Target, the DUF732 domain-containing protein from Mycobacterium: MVVRDQTFVNQLSNIPGLTATDPATAAATGRAICKSLKNGGTRNESVQASVNGNSGFTPAQAAAGVNAAIGVYCPQYPH

Starting antibody Fv, with heavy (HC) and light (LC) chains each numbered sequentially: VH: QVQLVQSGAEVRKPGASVKVSCKASGDTFTDYGISWVRQAPGQGLEWMGGIYPGDGDTNYAQAFQGRVTITANESTSTAYMELSSLRSEDTAIYYCAREADDSFALDYWGAGTLVTVSS VL: DIQMTQSPSTLSASIGDRVTITCRASEGISSSLAWYQQKPGKAPKLLIYKASTLQSGAPSRFSGSGSGTDFTLTISSLQPDDFATYYCQQTYRSPWTFGGGTKLEIK

Predicted starting complex, target first:
Amino acid sequence: MVVRDQTFVNQLSNIPGLTATDPATAAATGRAICKSLKNGGTRNESVQASVNGNSGFTPAQAAAGVNAAIGVYCPQYPH
Amino acid sequence: QVQLVQSGAEVRKPGASVKVSCKASGDTFTDYGISWVRQAPGQGLEWMGGIYPGDGDTNYAQAFQGRVTITANESTSTAYMELSSLRSEDTAIYYCAREADDSFALDYWGAGTLVTVSS
Amino acid sequence: DIQMTQSPSTLSASIGDRVTITCRASEGISSSLAWYQQKPGKAPKLLIYKASTLQSGAPSRFSGSGSGTDFTLTISSLQPDDFATYYCQQTYRSPWTFGGGTKLEIK
């Protein structure tokens, strides 16, 4: 686990109402979001995927999580 | 098949530095973290730090902050650990290990590199 | 730092015995725990990750349980190949920390 992974996990812990995922799953998901954007995907597609894959996440919580992942792992993309 | 091949044993005097290499093969080097773990003779395992070669980001255990530097060369699929200001208590086997991306567990290990620090 | 307390430090057992080794974290680590086996002169080998998932290739007599702070490694029927030192490791928060080890010896 590198410094960026810890930074991302800490930022996720600050999202109100978000149930914490384990650090390895969080890091893998954040990096997968960036891989999707690099391959031509959109931020909104990642937000929708996060809502669909995480029962109990509101669209606002999913958007905050996706924005945090982009800000940590691939900040060249809008967030 | 994932394989981690480490450089050979080293002998150093106190105050010197040592750099150990870890060449990875069998998987994509930039997709996994590499950790360094040491084991002094007859002792347990101690995590020193790690690197994610895909972006070069690192993390170091506080006990080694300022003395350890971990780097990676993507073109050769090789990670390096350099430990400076060596003391006799740094005598240990130094392992590199691959971090599984779904658990951070260390799923593949090098055979280890013995570093002996003696006056 | 998260401290990992492993017990016992040494355990003597006979072939066929059921063996349990415990690991306690100083704070909650959810299920972010791995177990390793190490034989003399060899690198550690991953047995269990995420507290209870058996690593591919590990013998099915090994199992892990626990969540939060209290974790157990169990060997259901001890075999000669199982005499080794066992380490737990938390992977929840940096720095990752290991337990002190449990040496499993022939009685």

All structures and binding effects described here were computed, not measured.

## Round 1: HC D57H + LC S32N + LC W96M

HC Asp57 lay against target Val2 and Arg4, forming a salt bridge and a backbone hydrogen bond with the arginine. LC Ser32 grazed target Asp22 and Pro23, and LC Trp96 rested on Met1. When all three were replaced, the prediction was much looser binding. No reliable pose emerged, and no single substitution could be blamed.

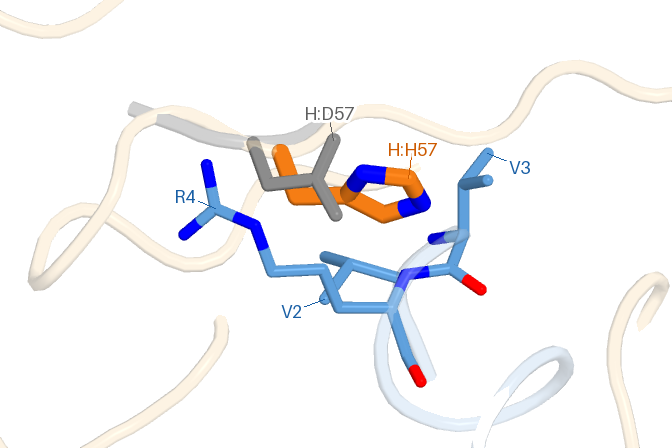
HC D57H overlaid on the earlier pose near target Val2, Val3 and Arg4, with the old side chain gray, the new one orange and target residues blue. Here and below, any dashes link polar atoms that lie close in one sampled model; a bond that most other predictions lack is treated as absent in the text.

## Round 2: HC F104N

HC Phe104 sat among target Met1, Asp5, Pro23 and Ala24. By the prediction, F104N was a large loss for binding. The complex had no dependable arrangement, probably because a small polar amide could not cover this largely nonpolar patch as an aromatic ring did.

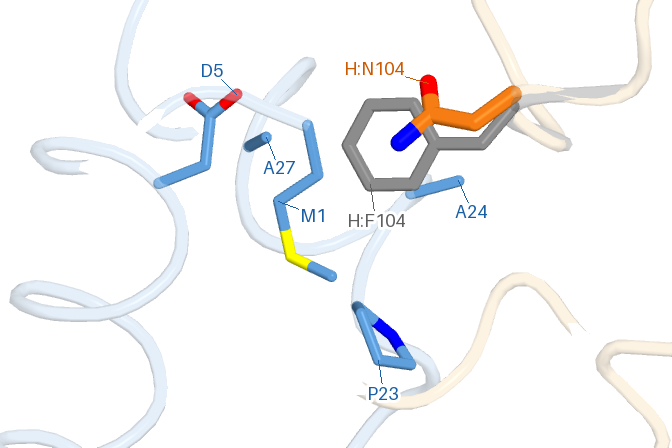
HC F104N overlaid on the earlier pose beside target Met1, Asp5, Pro23, Ala24 and Ala27.

## Round 3: LC S32Y

LC Ser32 made only glancing contact with target Asp22 and Pro23. Upon S32Y, the complex was predicted to form far less readily. The antibody found no clear placement, suggesting that the serine occupied a gap too narrow for a phenol ring.

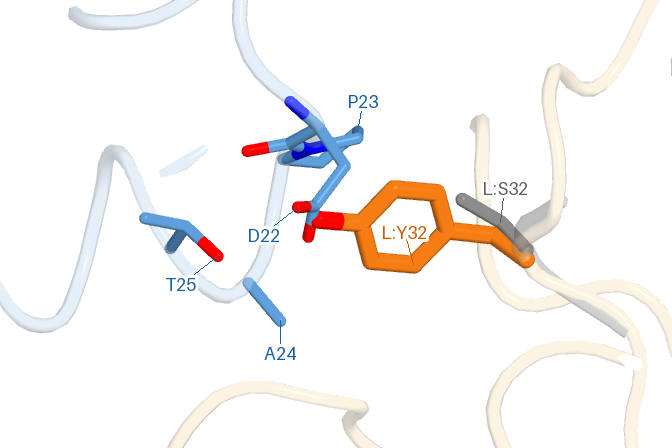
LC S32Y overlaid on the earlier pose near target Asp22, Pro23, Ala24 and Thr25.

## Round 4: HC I51Y

HC Ile51, in CDR-H2, brushed target Val2. With tyrosine introduced, modelled binding became much looser. No trustworthy pose remained. So faint a contact did not explain the result, though the larger ring may have distorted the loop.

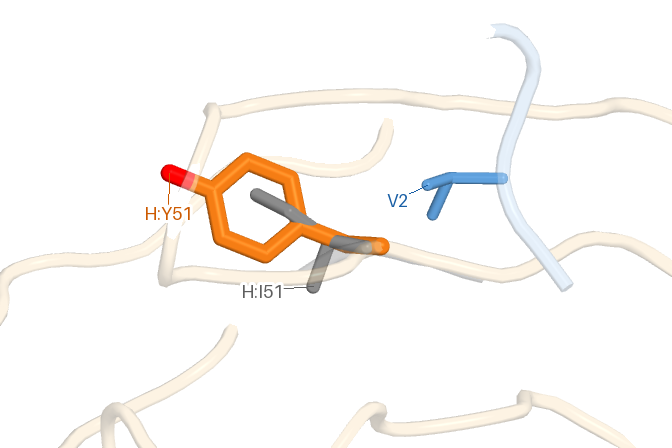
HC I51Y overlaid on the earlier pose near target Val2.

## Round 5: HC G50Y + HC D55E + LC T91N

HC Gly50 skimmed target Val2, HC Asp55 formed salt bridges with Arg4 and Arg31, and LC Thr91 lay at the edge of Met1 and Pro23. The combination amounted to a heavy predicted loss for binding. The docking was unresolved. Glutamate kept the charge but lengthened its reach, while tyrosine added bulk where there had been no side chain; either might have disturbed the fit.

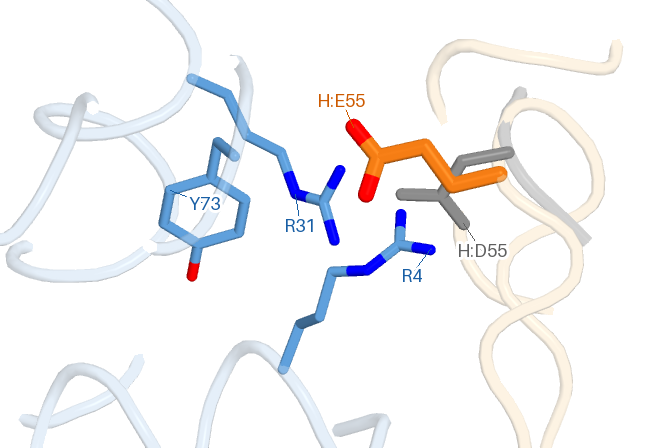
HC D55E overlaid on the earlier pose with target Arg4, Arg31 and Tyr73.

## Round 6: HC D57T

HC Asp57 engaged target Val2 and both the side chain and backbone of Arg4. Upon D57T alone, the modelled complex formed far less readily. No convincing pose was found. Threonine branches close to the main chain and probably could not put a hydrogen-bonding group where aspartate had held one.

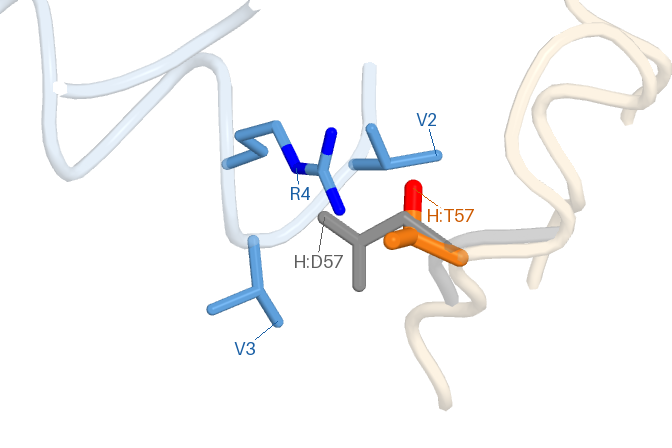
HC D57T beside target Val2, Val3 and Arg4.

## Round 7: HC S103T

HC Ser103, in CDR-H3, only just reached target Ala24. Once threonine was introduced, the prediction showed much looser binding. The pose became uncertain, which the contacts did not explain. The extra methyl group may have strained the loop next to HC Phe104.

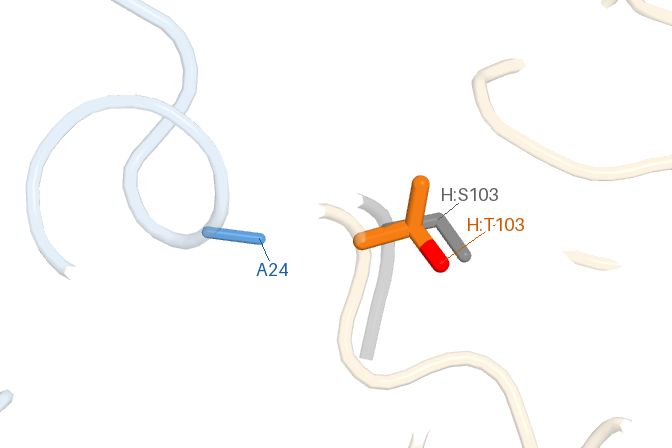
HC S103T near target Ala24.

## Round 8: LC W96T

LC Trp96, in CDR-L3, leaned on target Met1. As computed, W96T was a gain for binding, and it became the running best. Threonine made no persistent target contact, but the backbone of nearby LC Ser94 gained a hydrogen bond to target Gln6. Removing the bulky indole may have let the loop settle closer to the target.

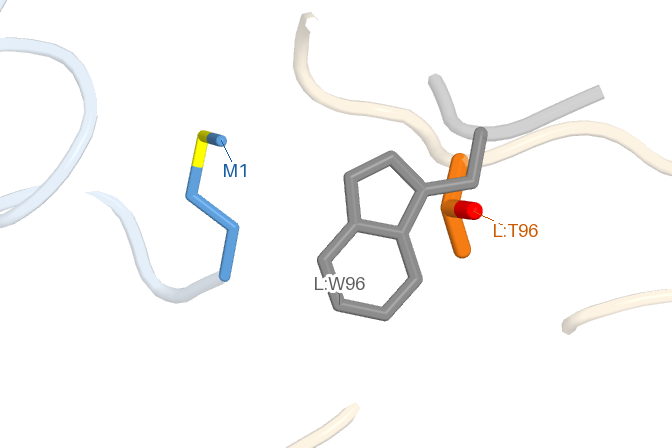
LC W96T near target Met1.

## Round 9: HC D57F + HC N59F + HC D101K

In the running best, HC Asp57 hydrogen-bonded to the backbone of both target Val3 and Arg4, while keeping its salt bridge and packing. HC Asn59 lay against target Val2 and Val3, and HC Asp101 grazed Ala24 and Ala28. Upon these substitutions, the complex was expected to form far less readily. It lacked a reliable pose. Phenylalanine's side chain could not supply the hydrogen bonds, though the second ring or the charge reversal might also have mattered.

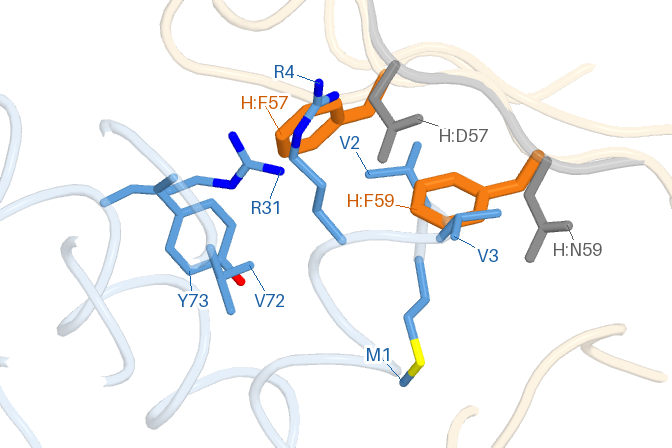
HC D57F + HC N59F overlaid on the earlier pose near target Met1 to Arg4, Arg31, Val72 and Tyr73.

## Round 10: HC D57Y + HC T58D + HC N59I

HC Asp57, Thr58 and Asn59 ran alongside target Val2 to Arg4, with Thr58 pairing backbone to backbone with Val3. When the whole stretch was changed, predicted binding was much looser. No clear docking survived. Backbone pairing needs close alignment, which the new side chains plausibly upset.

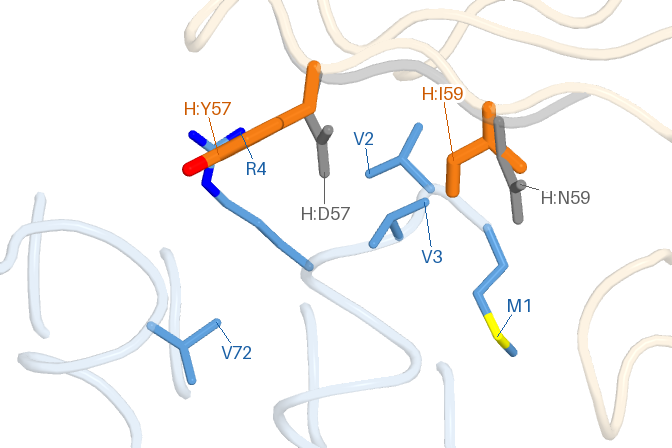
HC D57Y + HC N59I overlaid on the earlier pose near target Met1 to Arg4 and Val72.

## Round 11: HC N59E

HC Asn59 rested against target Val2 and Val3. In the model, N59E was a loss for binding relative to the running best. Glutamate still touched both valines, but HC Asp57 lost its salt bridge to target Arg4. An added charge beside nonpolar residues, and close to another carboxylate, may have unsettled the local geometry.

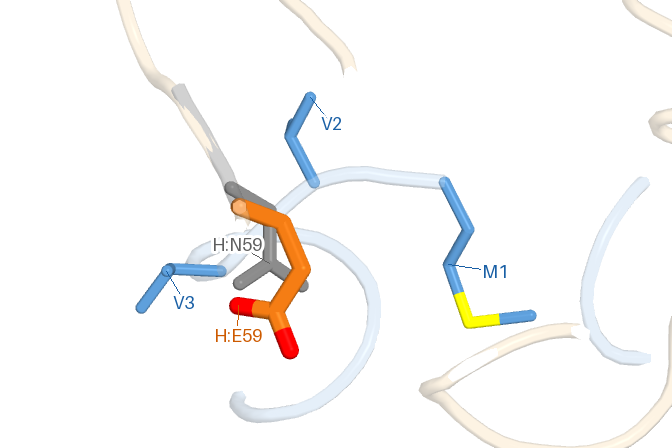
HC N59E beside target Met1, Val2 and Val3.

## Round 12: HC Y52W + HC D55E + HC D57Y

HC Tyr52 contacted target Val2 and Arg31, HC Asp55 paired with Arg4 and Arg31, and HC Asp57 held the backbone of Val3 and Arg4. Upon enlargement of all three, the computed complex formed far less readily. No dependable pose appeared. Crowding around the arginines was a possible cause, but the individual effects were inseparable.

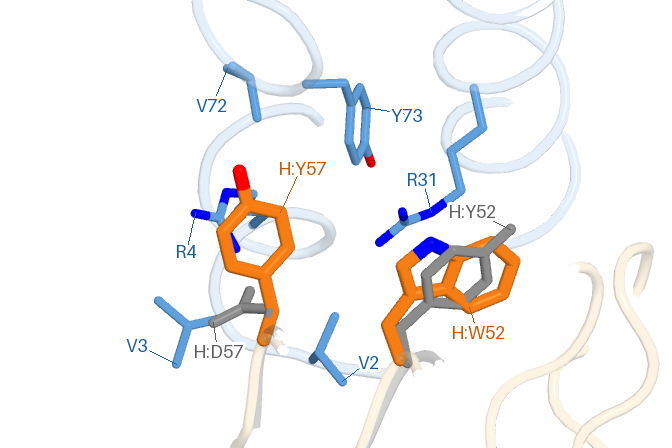
HC Y52W + HC D57Y overlaid on the earlier pose near target Val2 to Arg4, Arg31, Val72 and Tyr73.

## Round 13: HC Y52L + HC D57S + LC R93I

HC Tyr52 covered target Val2 and Arg31, HC Asp57 bonded to Val3 and Arg4, and LC Arg93 brushed Met1 and Gln6. With these substitutions introduced, much looser binding was predicted. The placement was unresolved. Leucine lacked the flat aromatic face and serine had a shorter reach, so smaller side chains may have left gaps.

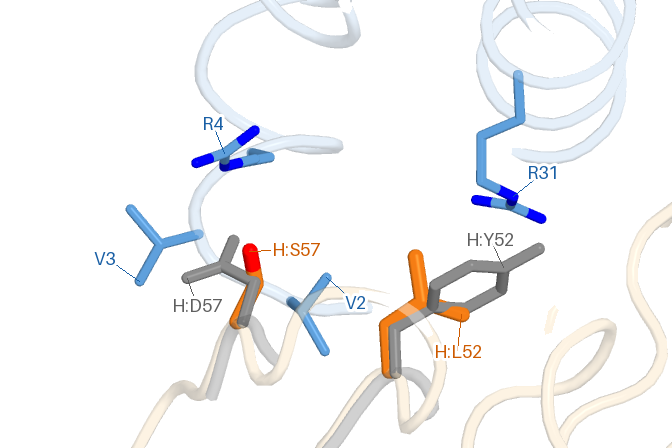
HC Y52L + HC D57S near target Val2, Val3, Arg4 and Arg31.

## Round 14: LC S32Y

LC Ser32 still skimmed target Asp22 and Pro23, now in a design carrying LC Thr96. Here S32Y counted as a large predicted loss for binding. Again there was no credible pose, suggesting that shrinking LC residue 96 had made no room for a ring at this site.

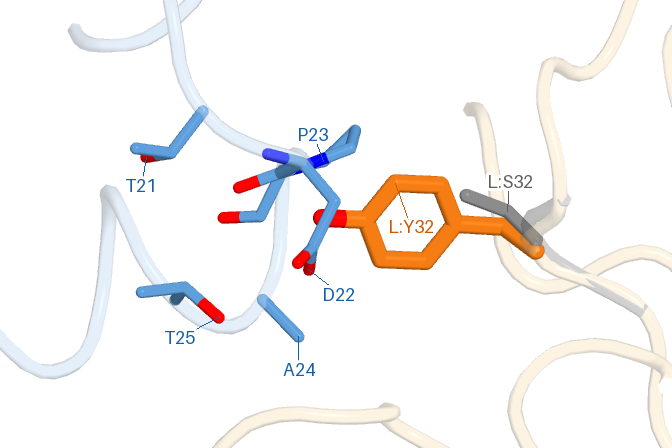
LC S32Y overlaid on the earlier pose near target Thr21 to Thr25.

## Round 15: LC T91N + LC Y92L + LC S94V

LC Thr91 grazed target Met1, LC Tyr92 lay on Pro23, and LC Ser94 touched Met1 while its backbone bonded to Gln6. Upon this triple substitution, the modelled complex formed far less readily. No firm pose remained. Aromatic rings pair well with proline, so losing the tyrosine may have hurt, as may reshaping the loop around it.

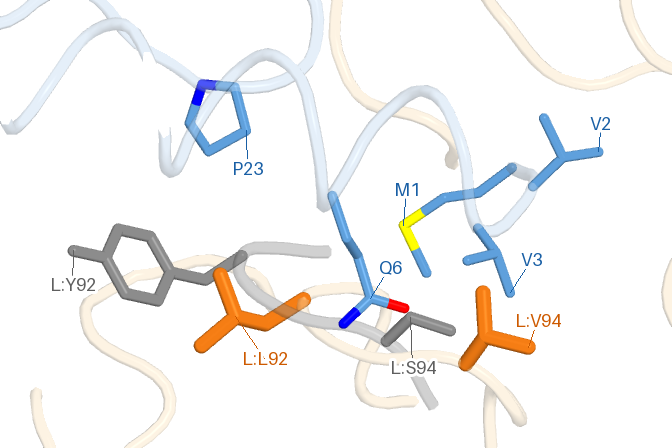
LC Y92L + LC S94V near target Met1, Val2, Val3, Gln6 and Pro23.

## Round 16: HC I51M + HC T58V + HC E99L

HC Ile51 lightly contacted target Val2, HC Thr58 paired with the backbone of Val3, and HC Glu99 hydrogen-bonded to the backbone of Met1. When these were replaced, the computed result was much looser binding. The docking was uncertain. Leucine could not reproduce glutamate's hydrogen bond, a plausible but unisolated cause.

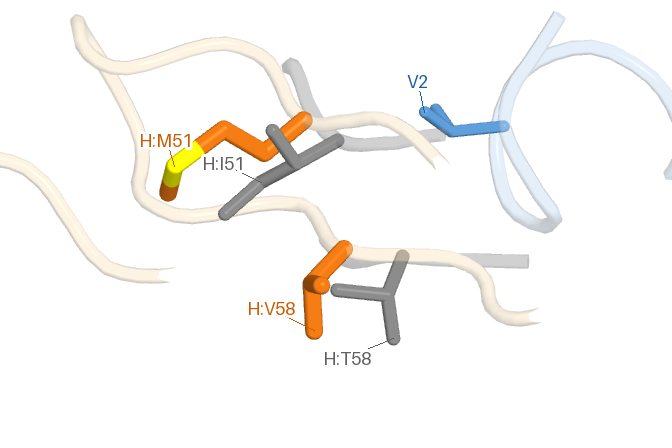
HC I51M + HC T58V near target Val2.

## Round 17: HC D57N + HC F104W + LC Y92W

HC Asp57 held target Val2 to Arg4, HC Phe104 sat among Met1, Asp5, Pro23, Ala24 and Ala27, and LC Tyr92 rested on Pro23. By the prediction, the trio was a gain for binding, and it joined LC W96T in the running best.

HC Asn57 gave up the salt bridge but kept the packing and both backbone hydrogen bonds, suggesting that shape and hydrogen bonding mattered more there than charge. HC Trp104 covered the same patch, and LC Trp92 extended to target Thr21. Target Thr25 gained hydrogen bonds from the HC Asp102 backbone and LC Lys50, while LC Ser30 bonded to the target Thr21 backbone. The broader rings may have seated this region better, although no substitution could be credited alone.

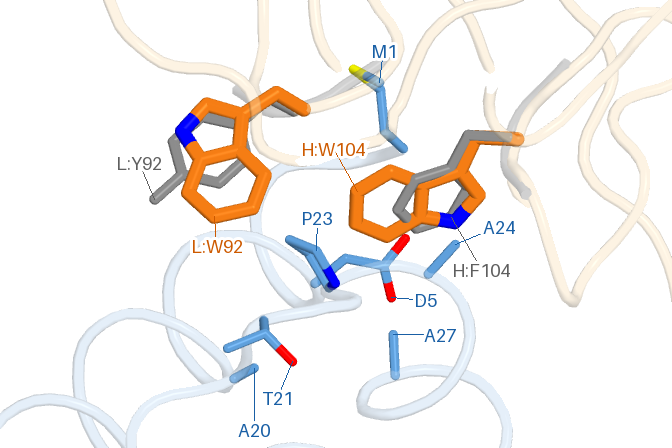
HC F104W + LC Y92W near target Met1, Asp5, Ala20, Thr21, Pro23, Ala24 and Ala27.

## Round 18: HC G50L + LC T91S + LC T96P

HC Gly50 skimmed target Val2 and LC Thr91 grazed Met1, on which LC Thr96 now rested. Upon these substitutions, the complex was predicted to form far less readily than with the running best.

HC Leu50 brushed target Met1 and Val2, LC Ser91 still grazed Met1, and LC Pro96 had no lasting contact. HC Asn59 gained a hydrogen bond to the target Met1 backbone, but HC Tyr52 left Val2 and HC Asn57 lost both backbone hydrogen bonds. Leucine's bulk or proline's rigidity may have displaced the target's N-terminal segment.

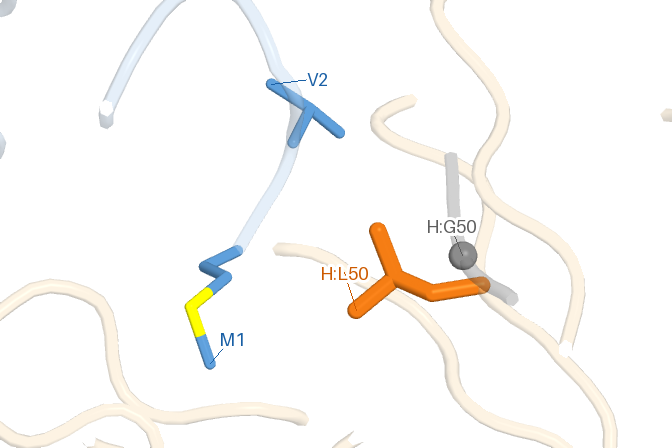
HC G50L near target Met1 and Val2.

## What the target favored

The overall best came from round 17 and carried HC D57N + HC F104W + LC Y92W + LC W96T. It had a confidently modelled interface and far better predicted binding than the start.

Final sequence: VH: QVQLVQSGAEVRKPGASVKVSCKASGDTFTDYGISWVRQAPGQGLEWMGGIYPGDGNTNYAQAFQGRVTITANESTSTAYMELSSLRSEDTAIYYCAREADDSWALDYWGAGTLVTVSS VL: DIQMTQSPSTLSASIGDRVTITCRASEGISSSLAWYQQKPGKAPKLLIYKASTLQSGAPSRFSGSGSGTDFTLTISSLQPDDFATYYCQQTWRSPTTFGGGTKLEIK

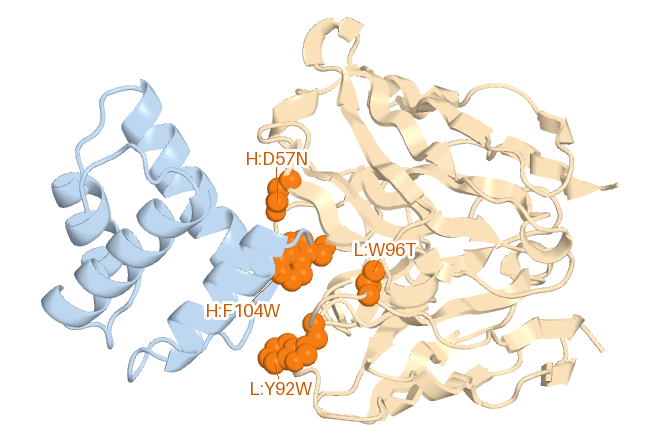
The final complex, with the target pale blue, the antibody pale orange and side chains differing from the start as orange spheres.

The predictions favored a close fit to target Met1 through Arg4. This meant a short amide or carboxylate at HC 57, backbone pairing through HC Thr58, neutral Asn59 beside the valines, and Glu99 bonded to the Met1 backbone. HC Tyr52 covered target Val2 and Arg31, HC Asp55 met Arg4 and Arg31, and HC Asp31 met Lys35.

Around target Pro23, the favored design placed large aromatics at HC 104 and LC 92, bordered by polar contacts that included LC Lys50 with Asp22 and Thr25. Threonine was preferred to tryptophan at LC 96. The predictions argued against a small polar residue at HC 104, threonine at HC 57 or 103, glutamate at HC 59, and tyrosine at HC 51 or LC 32. Added bulk at HC 50 also looked risky, though it was tried only in combinations.